# A nanobody against an acidic ridge and an aromatic hollow

The surface covered by this nanobody had an acidic ridge beside a hollow lined with aromatic rings and histidines. It belonged to a mycothiol-dependent maleylpyruvate isomerase metal-binding domain-containing protein from the Terrabacteria group. All structures and outcomes described here were computed predictions, plausible but unverified by experiment.

Target sequence: MKLDDLLREEDSGWTEFHRLLDPLSPTEAETPGYFPEGWSVKDLIGHLGSWLAEAGIALERIAAGTYRAGELDIDAKNDEFLEALRPLTLRETHAQAEAARAHTLRTLRSLPEVSEDAAWWIEKAGPAHYATHLPRLREWVEELRSGAFPAGDHV

Starting nanobody: QVQLVESGGALVQPGGSLRLSCAASGFTVSSASSRWYRQAPGKEREWVAGISRVNGKTSYEDSVKGRFTISRDDARNTVYLQMNSLKPEDTAVYYCAAILPIEDNVLWHRRYWGQGTQVTVSS

Modelled complex:
Amino acid sequence: MKLDDLLREEDSGWTEFHRLLDPLSPTEAETPGYFPEGWSVKDLIGHLGSWLAEAGIALERIAAGTYRAGELDIDAKNDEFLEALRPLTLRETHAQAEAARAHTLRTLRSLPEVSEDAAWWIEKAGPAHYATHLPRLREWVEELRSGAFPAGDHV
Amino acid sequence: QVQLVESGGALVQPGGSLRLSCAASGFTVSSASSRWYRQAPGKEREWVAGISRVNGKTSYEDSVKGRFTISRDDARNTVYLQMNSLKPEDTAVYYCAAILPIEDNVLWHRRYWGQGTQVTVSS
């Protein structure tokens, strides 16, 4: 896949994700219940940002010729990410995710060519990952807005 | 139908030991990553221990390291949590979870949960 196609696909998915997030209040974004583990939208943002940062690391290794495919324990990484994100505020979490995305996309643009491994990481941590979470995010936003939870009620 | 059933929760004194069991049906525990979580009243459910399906590697939250041991018995299709040197801070409902990587190449896998078992550590 060409660089421009990857960037366009990633931008489209990120834009759709934020279209759902932008109307949420900070209270709604911090309300637990996205997943039974007590995830909030804040945790989802941090989860996406952490994987974008991992993609950036993978791209740096690809550029250095030190990348090795197949070393990833996804479930262990997810556990580690959530532990590290726990003490952050919503603002810090969002800023970190935006910074990770910006760095990863900058690193992608700096590559002399987009290898199969580089394309795989961008697709997997970007558009495919956003698409994985969008159905549940749509449901959750509706639950928050419909008054299914105290944080979603109008006064 | 995927099911997890925890057992072994009890009231124990500080310094005591318990062994929790998580009996699985509808899948083989060797094909899943297993986790123990706990939830104290008024708190979010938190991760305690895990065993990886990839290599059987175990991992623990810092406050339980050296006191808790997760293990898997493939013949009984059961995951265990051995809890030693129990403290009042360990009081919680303990949940078993299984992670079944049904879809390849995704960065998040659905967890299946048991009903929980109550552990109370009190003088």

Numbering ran sequentially along each chain, without an antibody scheme. On the target, D73, D75 and D79 formed the ridge, with E37 nearby. The hollow had a hydrophobic side, including W51, I74, W120 and W121, and a more polar side bearing H47, H129 and H133. Each trial was compared with its parent, the best design up to that point.

## CDR3 between the hollow and the acids

Trial 1 changed W to D at position 108, and the nanobody was predicted to bind worse. The tryptophan had rested against target F35, W39, H47 and H133, while the variant could not be placed reliably. Losing that broad ring probably cost packing in this parent.

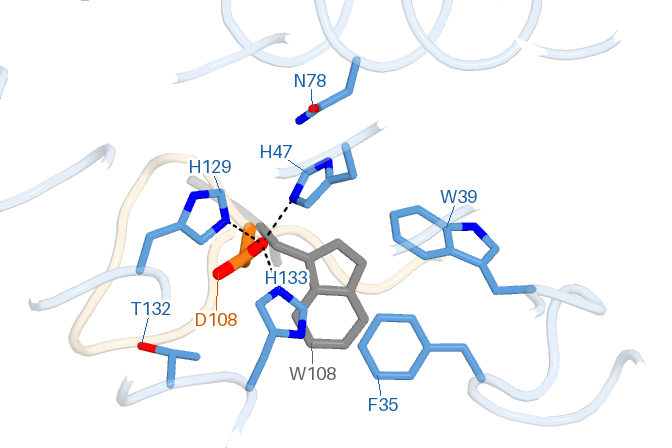
W to D at position 108, with the old side chain gray, the new one orange, and target residues including F35, W39, H47 and H133 blue. These views use one predicted model apiece and draw its polar contacts as dashes; the text follows the consensus of the predictions, so the two can differ.

In trial 2, the form with R to D at position 111 performed far worse than the parent in the model. The arginine had made salt bridges to target E37 and D79. No dependable pose emerged, but an aspartate would be expected to repel both former partners.

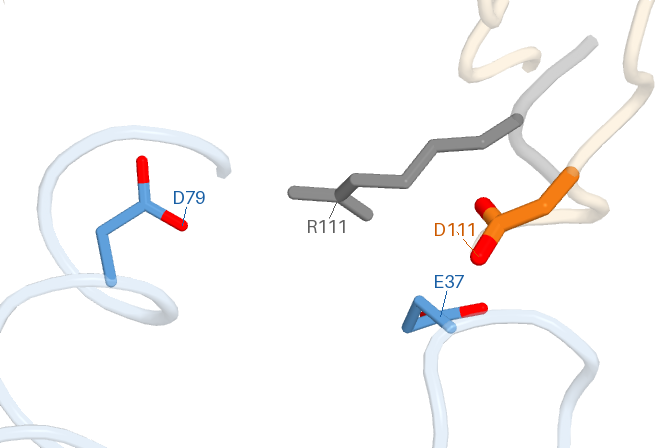
R to D at position 111, with target E37 and D79.

In trial 3, V to I at position 106 kept predicted binding about steady and was not retained. Valine had only grazed target I74 and K124, and isoleucine only grazed I74, so the extra carbon apparently found little to do.

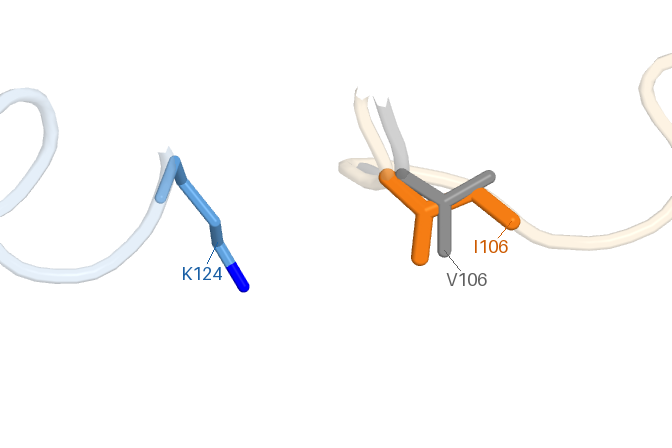
V to I at position 106, with target K124.

Swapped into the parent in trial 4, R to A at position 111 greatly impaired predicted binding and left the pose uncertain. Alanine could neither pair with target E37 and D79 nor repel them, suggesting that losing the arginine was costly in itself.

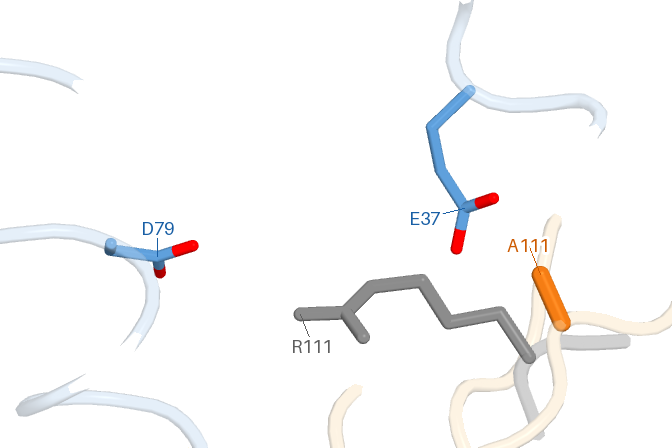
R to A at position 111, with target E37 and D79.

Given L to Y at position 107 and R to Y at position 111 in trial 5, the nanobody was expected to bind far worse. The leucine had nestled among target W51, I74, K124, A125 and H129, with a backbone hydrogen bond to N78. The variant had no convincing placement. Losing the arginine's salt bridges could have explained the result, so tyrosine at 107 could not be judged separately.

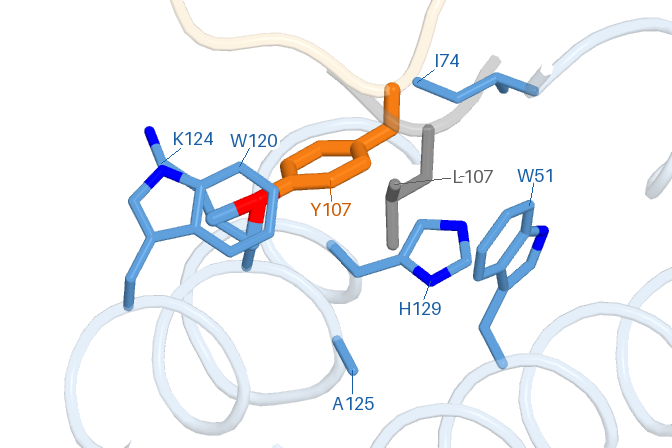
L to Y at position 107, with target residues including W51, I74 and H129.

In trial 6, the form with R to E at position 111 fared far worse than the parent computationally, and its pose was unresolved. Although longer than aspartate, glutamate still brought a negative charge where target E37 and D79 had paired with a positive one.

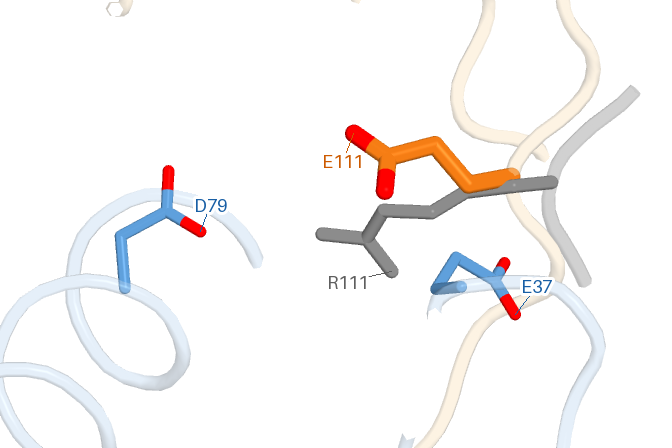
R to E at position 111, with target E37 and D79.

In trial 7, H to N at position 109 with R to K at position 111 lowered predicted binding. The histidine had hydrogen-bonded to target D75, and the new contacts could not be trusted. The decline was smaller than with the other replacements at 111, perhaps because lysine preserved the charge, though it lacked arginine's reach and forked tip. Either edit could have caused the loss.

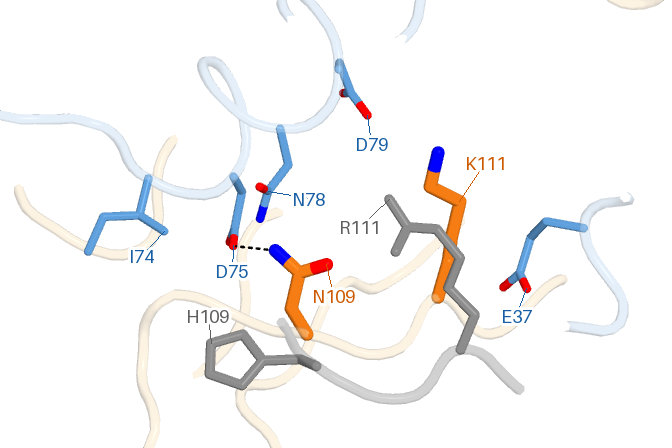
H to N at position 109 and R to K at position 111, with target residues including E37, D75 and D79.

Introduced in trial 8, W to F at position 108 impaired modelled binding and gave no reliable pose. An aromatic ring alone seemed insufficient to replace tryptophan against target F35, W39, H47 and H133. Phenylalanine was smaller and had no side-chain hydrogen-bond donor, and either difference might have mattered.

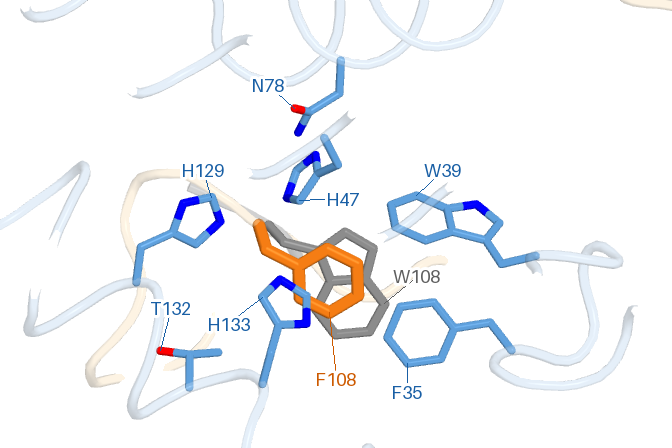
W to F at position 108, with target residues including F35, W39, H47 and H133.

## Along the acidic ridge

With S to H at position 52 and H to R at position 109 in trial 9, the nanobody was predicted to bind far worse. Binder S52, in CDR2, had hydrogen-bonded to target D73, as binder H109 had to D75. The variant's placement was unclear, but either larger side chain might have crowded these contacts. Adding positive charge near acids was no guarantee of improvement.

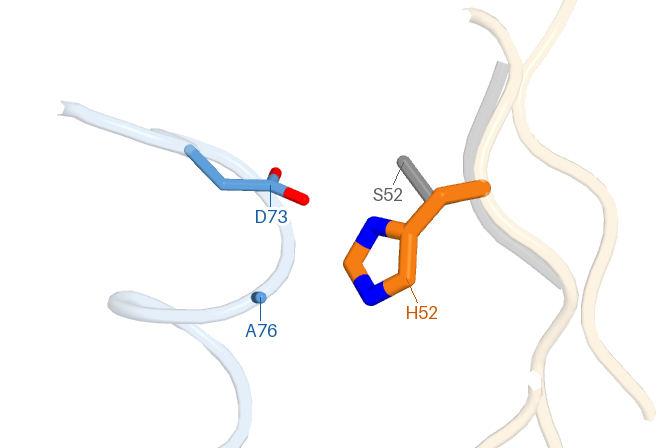
S to H at position 52, laid onto the parent's pose, with target D73 and A76.

In trial 10, the form with R to E at position 35 performed far worse than the parent in the model. This CDR1 arginine had formed a salt bridge with target D79. No trustworthy pose remained, plausibly because attraction had become repulsion.

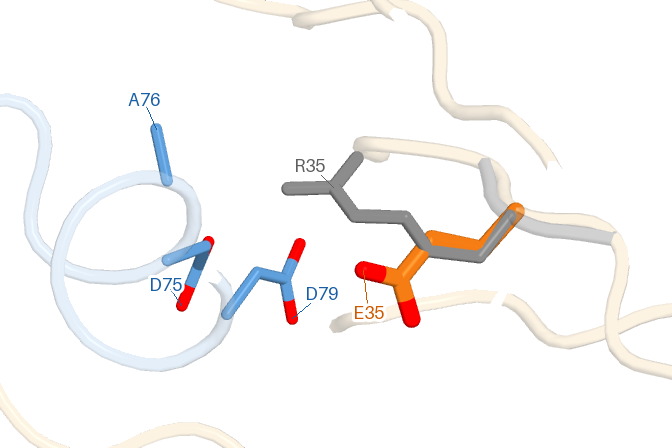
R to E at position 35, laid onto the parent's pose, with target D75, A76 and D79.

## The histidine cluster

In trial 11, N to G at position 105 with W to D at position 108 left predicted binding about level, so the starting design remained the parent. The asparagine had brushed target W120 and K124, whereas glycine made no lasting contact. Binder D108 hydrogen-bonded to target H47, H129 and H133. The pose shifted: binder S33 gained a hydrogen bond to target D75, while binder R111 traded its salt bridge with E37 for a backbone hydrogen bond.

Since the aspartate alone had fared worse in trial 1, its effect seemed to depend on the surrounding loop. Glycine's flexibility may have helped it reach the histidines.

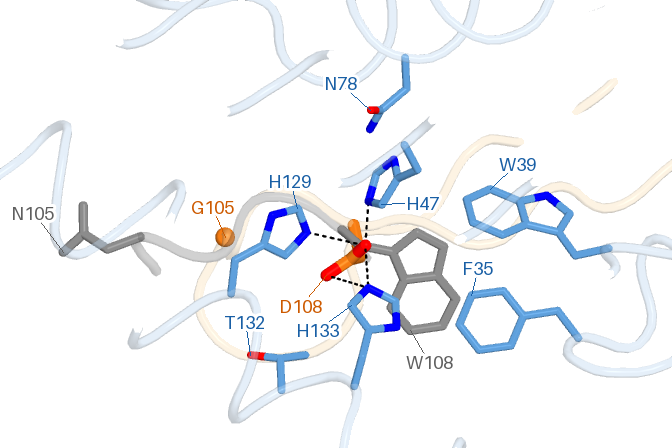
N to G at position 105 and W to D at position 108, with target residues including H47, H129 and H133.

## Around target D75

Placed in the parent in trial 12, V to F at position 54 and H to S at position 109 greatly boosted predicted binding, and both were carried forward. Valine had made no consistent contact, but phenylalanine lay across target D73, I74 and D75. Serine kept the hydrogen bond to D75 with less bulk.

The pose shifted, and target D75 gained a hydrogen bond from binder S33 and a salt bridge from binder R53. Target E37 lost its salbridge to binder R111 and its packing against W113. The ring may have added buried surface while serine made room, but neither edit was tested alone.

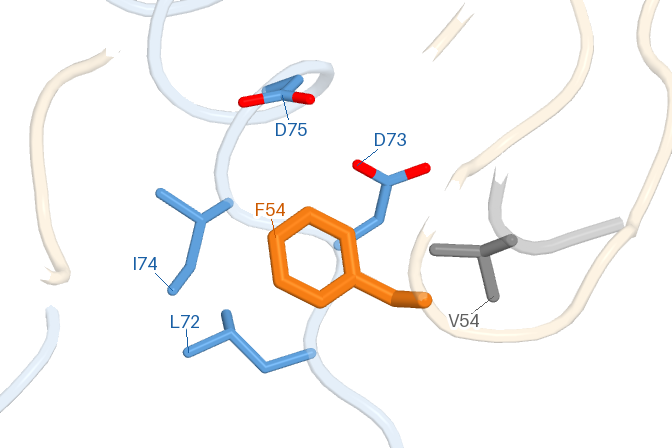
V to F at position 54, with target L72, D73, I74 and D75.

## The two sides of the hollow

Given L to F at position 107 in trial 13, the nanobody was expected to bind better and became the parent. Leucine had been touching target W51, I74 and H129. Phenylalanine kept those contacts and the backbone hydrogen bond to N78 while also reaching W120, W121, K124 and A125, probably filling the hydrophobic side more completely. Nearby, binder I102 met target F35 and binder V106 met target W120, although binder W108 lost touch with H47.

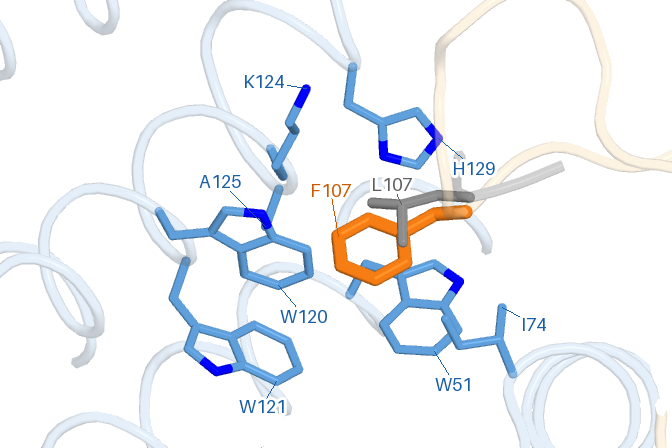
L to F at position 107, with target residues including W51, I74, W120 and W121.

In trial 14, the form with I to Y at position 102 and W to D at position 108 outperformed the parent in the model, and both edits were kept. Tyrosine retained isoleucine's contact with target F35 and extended to T132 and H133, all of which the tryptophan had touched. Aspartate again hydrogen-bonded to target H47, H129 and H133, and binder R110 gained a salt bridge to target E37. Tyrosine may have taken over the aromatic packing while aspartate satisfied the histidines, although the credit belonged to the pair.

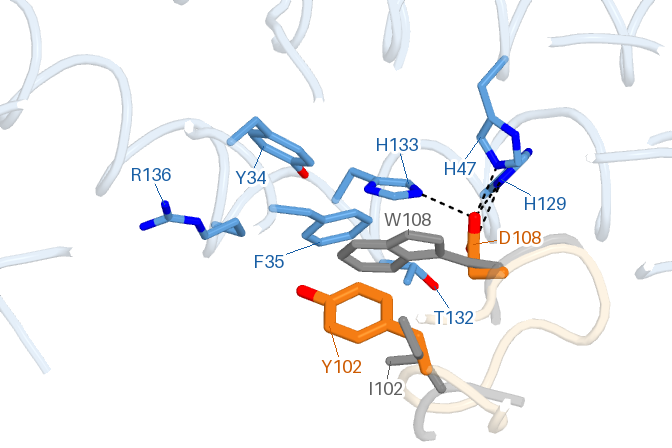
I to Y at position 102 and W to D at position 108, with target residues including F35, H47, H129, T132 and H133.

## CDR1 and CDR2 at the ridge

In trial 15, R to Y at position 35 lowered predicted binding. The salt bridge to target D79 gave way to glancing contacts with D75, A76 and D79. A neutral ring was apparently a poor substitute for the charge pair.

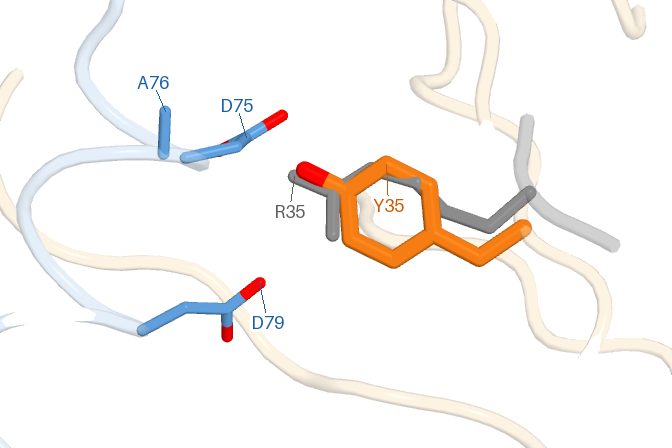
R to Y at position 35, with target D75, A76 and D79.

Swapped in together in trial 16, S to E at position 33 and R to K at position 53 severely impaired predicted binding. Both original residues had held target D75, serine by a hydrogen bond and arginine by a salt bridge. The variant could not be positioned with confidence. Glutamate plausibly repelled D75, but lysine's share of the loss was unknown.

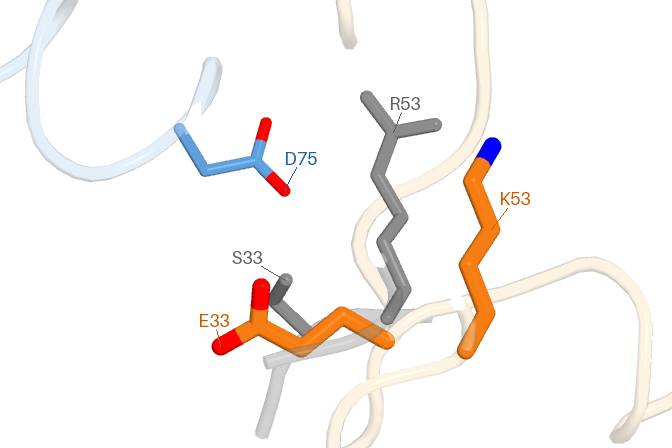
S to E at position 33 and R to K at position 53, with target D75.

## The whole interface

The best design came from trial 14. It differed from the start by F54, Y102, F107, D108 and S109, and was predicted to bind far better, with a confidently modelled interface.

Final nanobody: QVQLVESGGALVQPGGSLRLSCAASGFTVSSASSRWYRQAPGKEREWVAGISRFNGKTSYEDSVKGRFTISRDDARNTVYLQMNSLKPEDTAVYYCAAILPYEDNVFDSRRYWGQGTQVTVSS

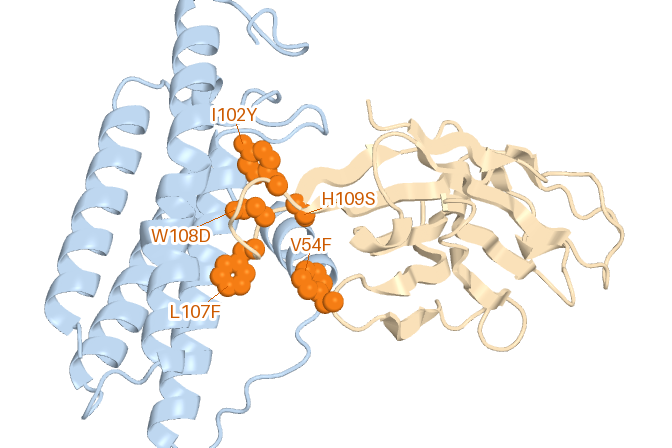
The final complex, with the target pale blue, the binder pale orange and the side chains that differed from the start as orange spheres.

Along the acidic ridge, the predictions favored binder arginines at 35 and 111 for target D79. The best design also had arginine at 53, small hydrogen-bonding serines at 33, 52 and 109, and phenylalanine at 54, all around target D73 to D75. In the hollow, the predictions favored phenylalanine at binder position 107 against the tryptophans, and aspartate at 108 against the histidines when accompanied by tyrosine at 102.

They disfavored acids facing the ridge, neutral replacements for the arginines at 35 and 111, and larger residues introduced together at 52 and 109. Replacing the tryptophan at 108 with aspartate or phenylalanine was also disfavored when the rest of the starting loop stayed unchanged.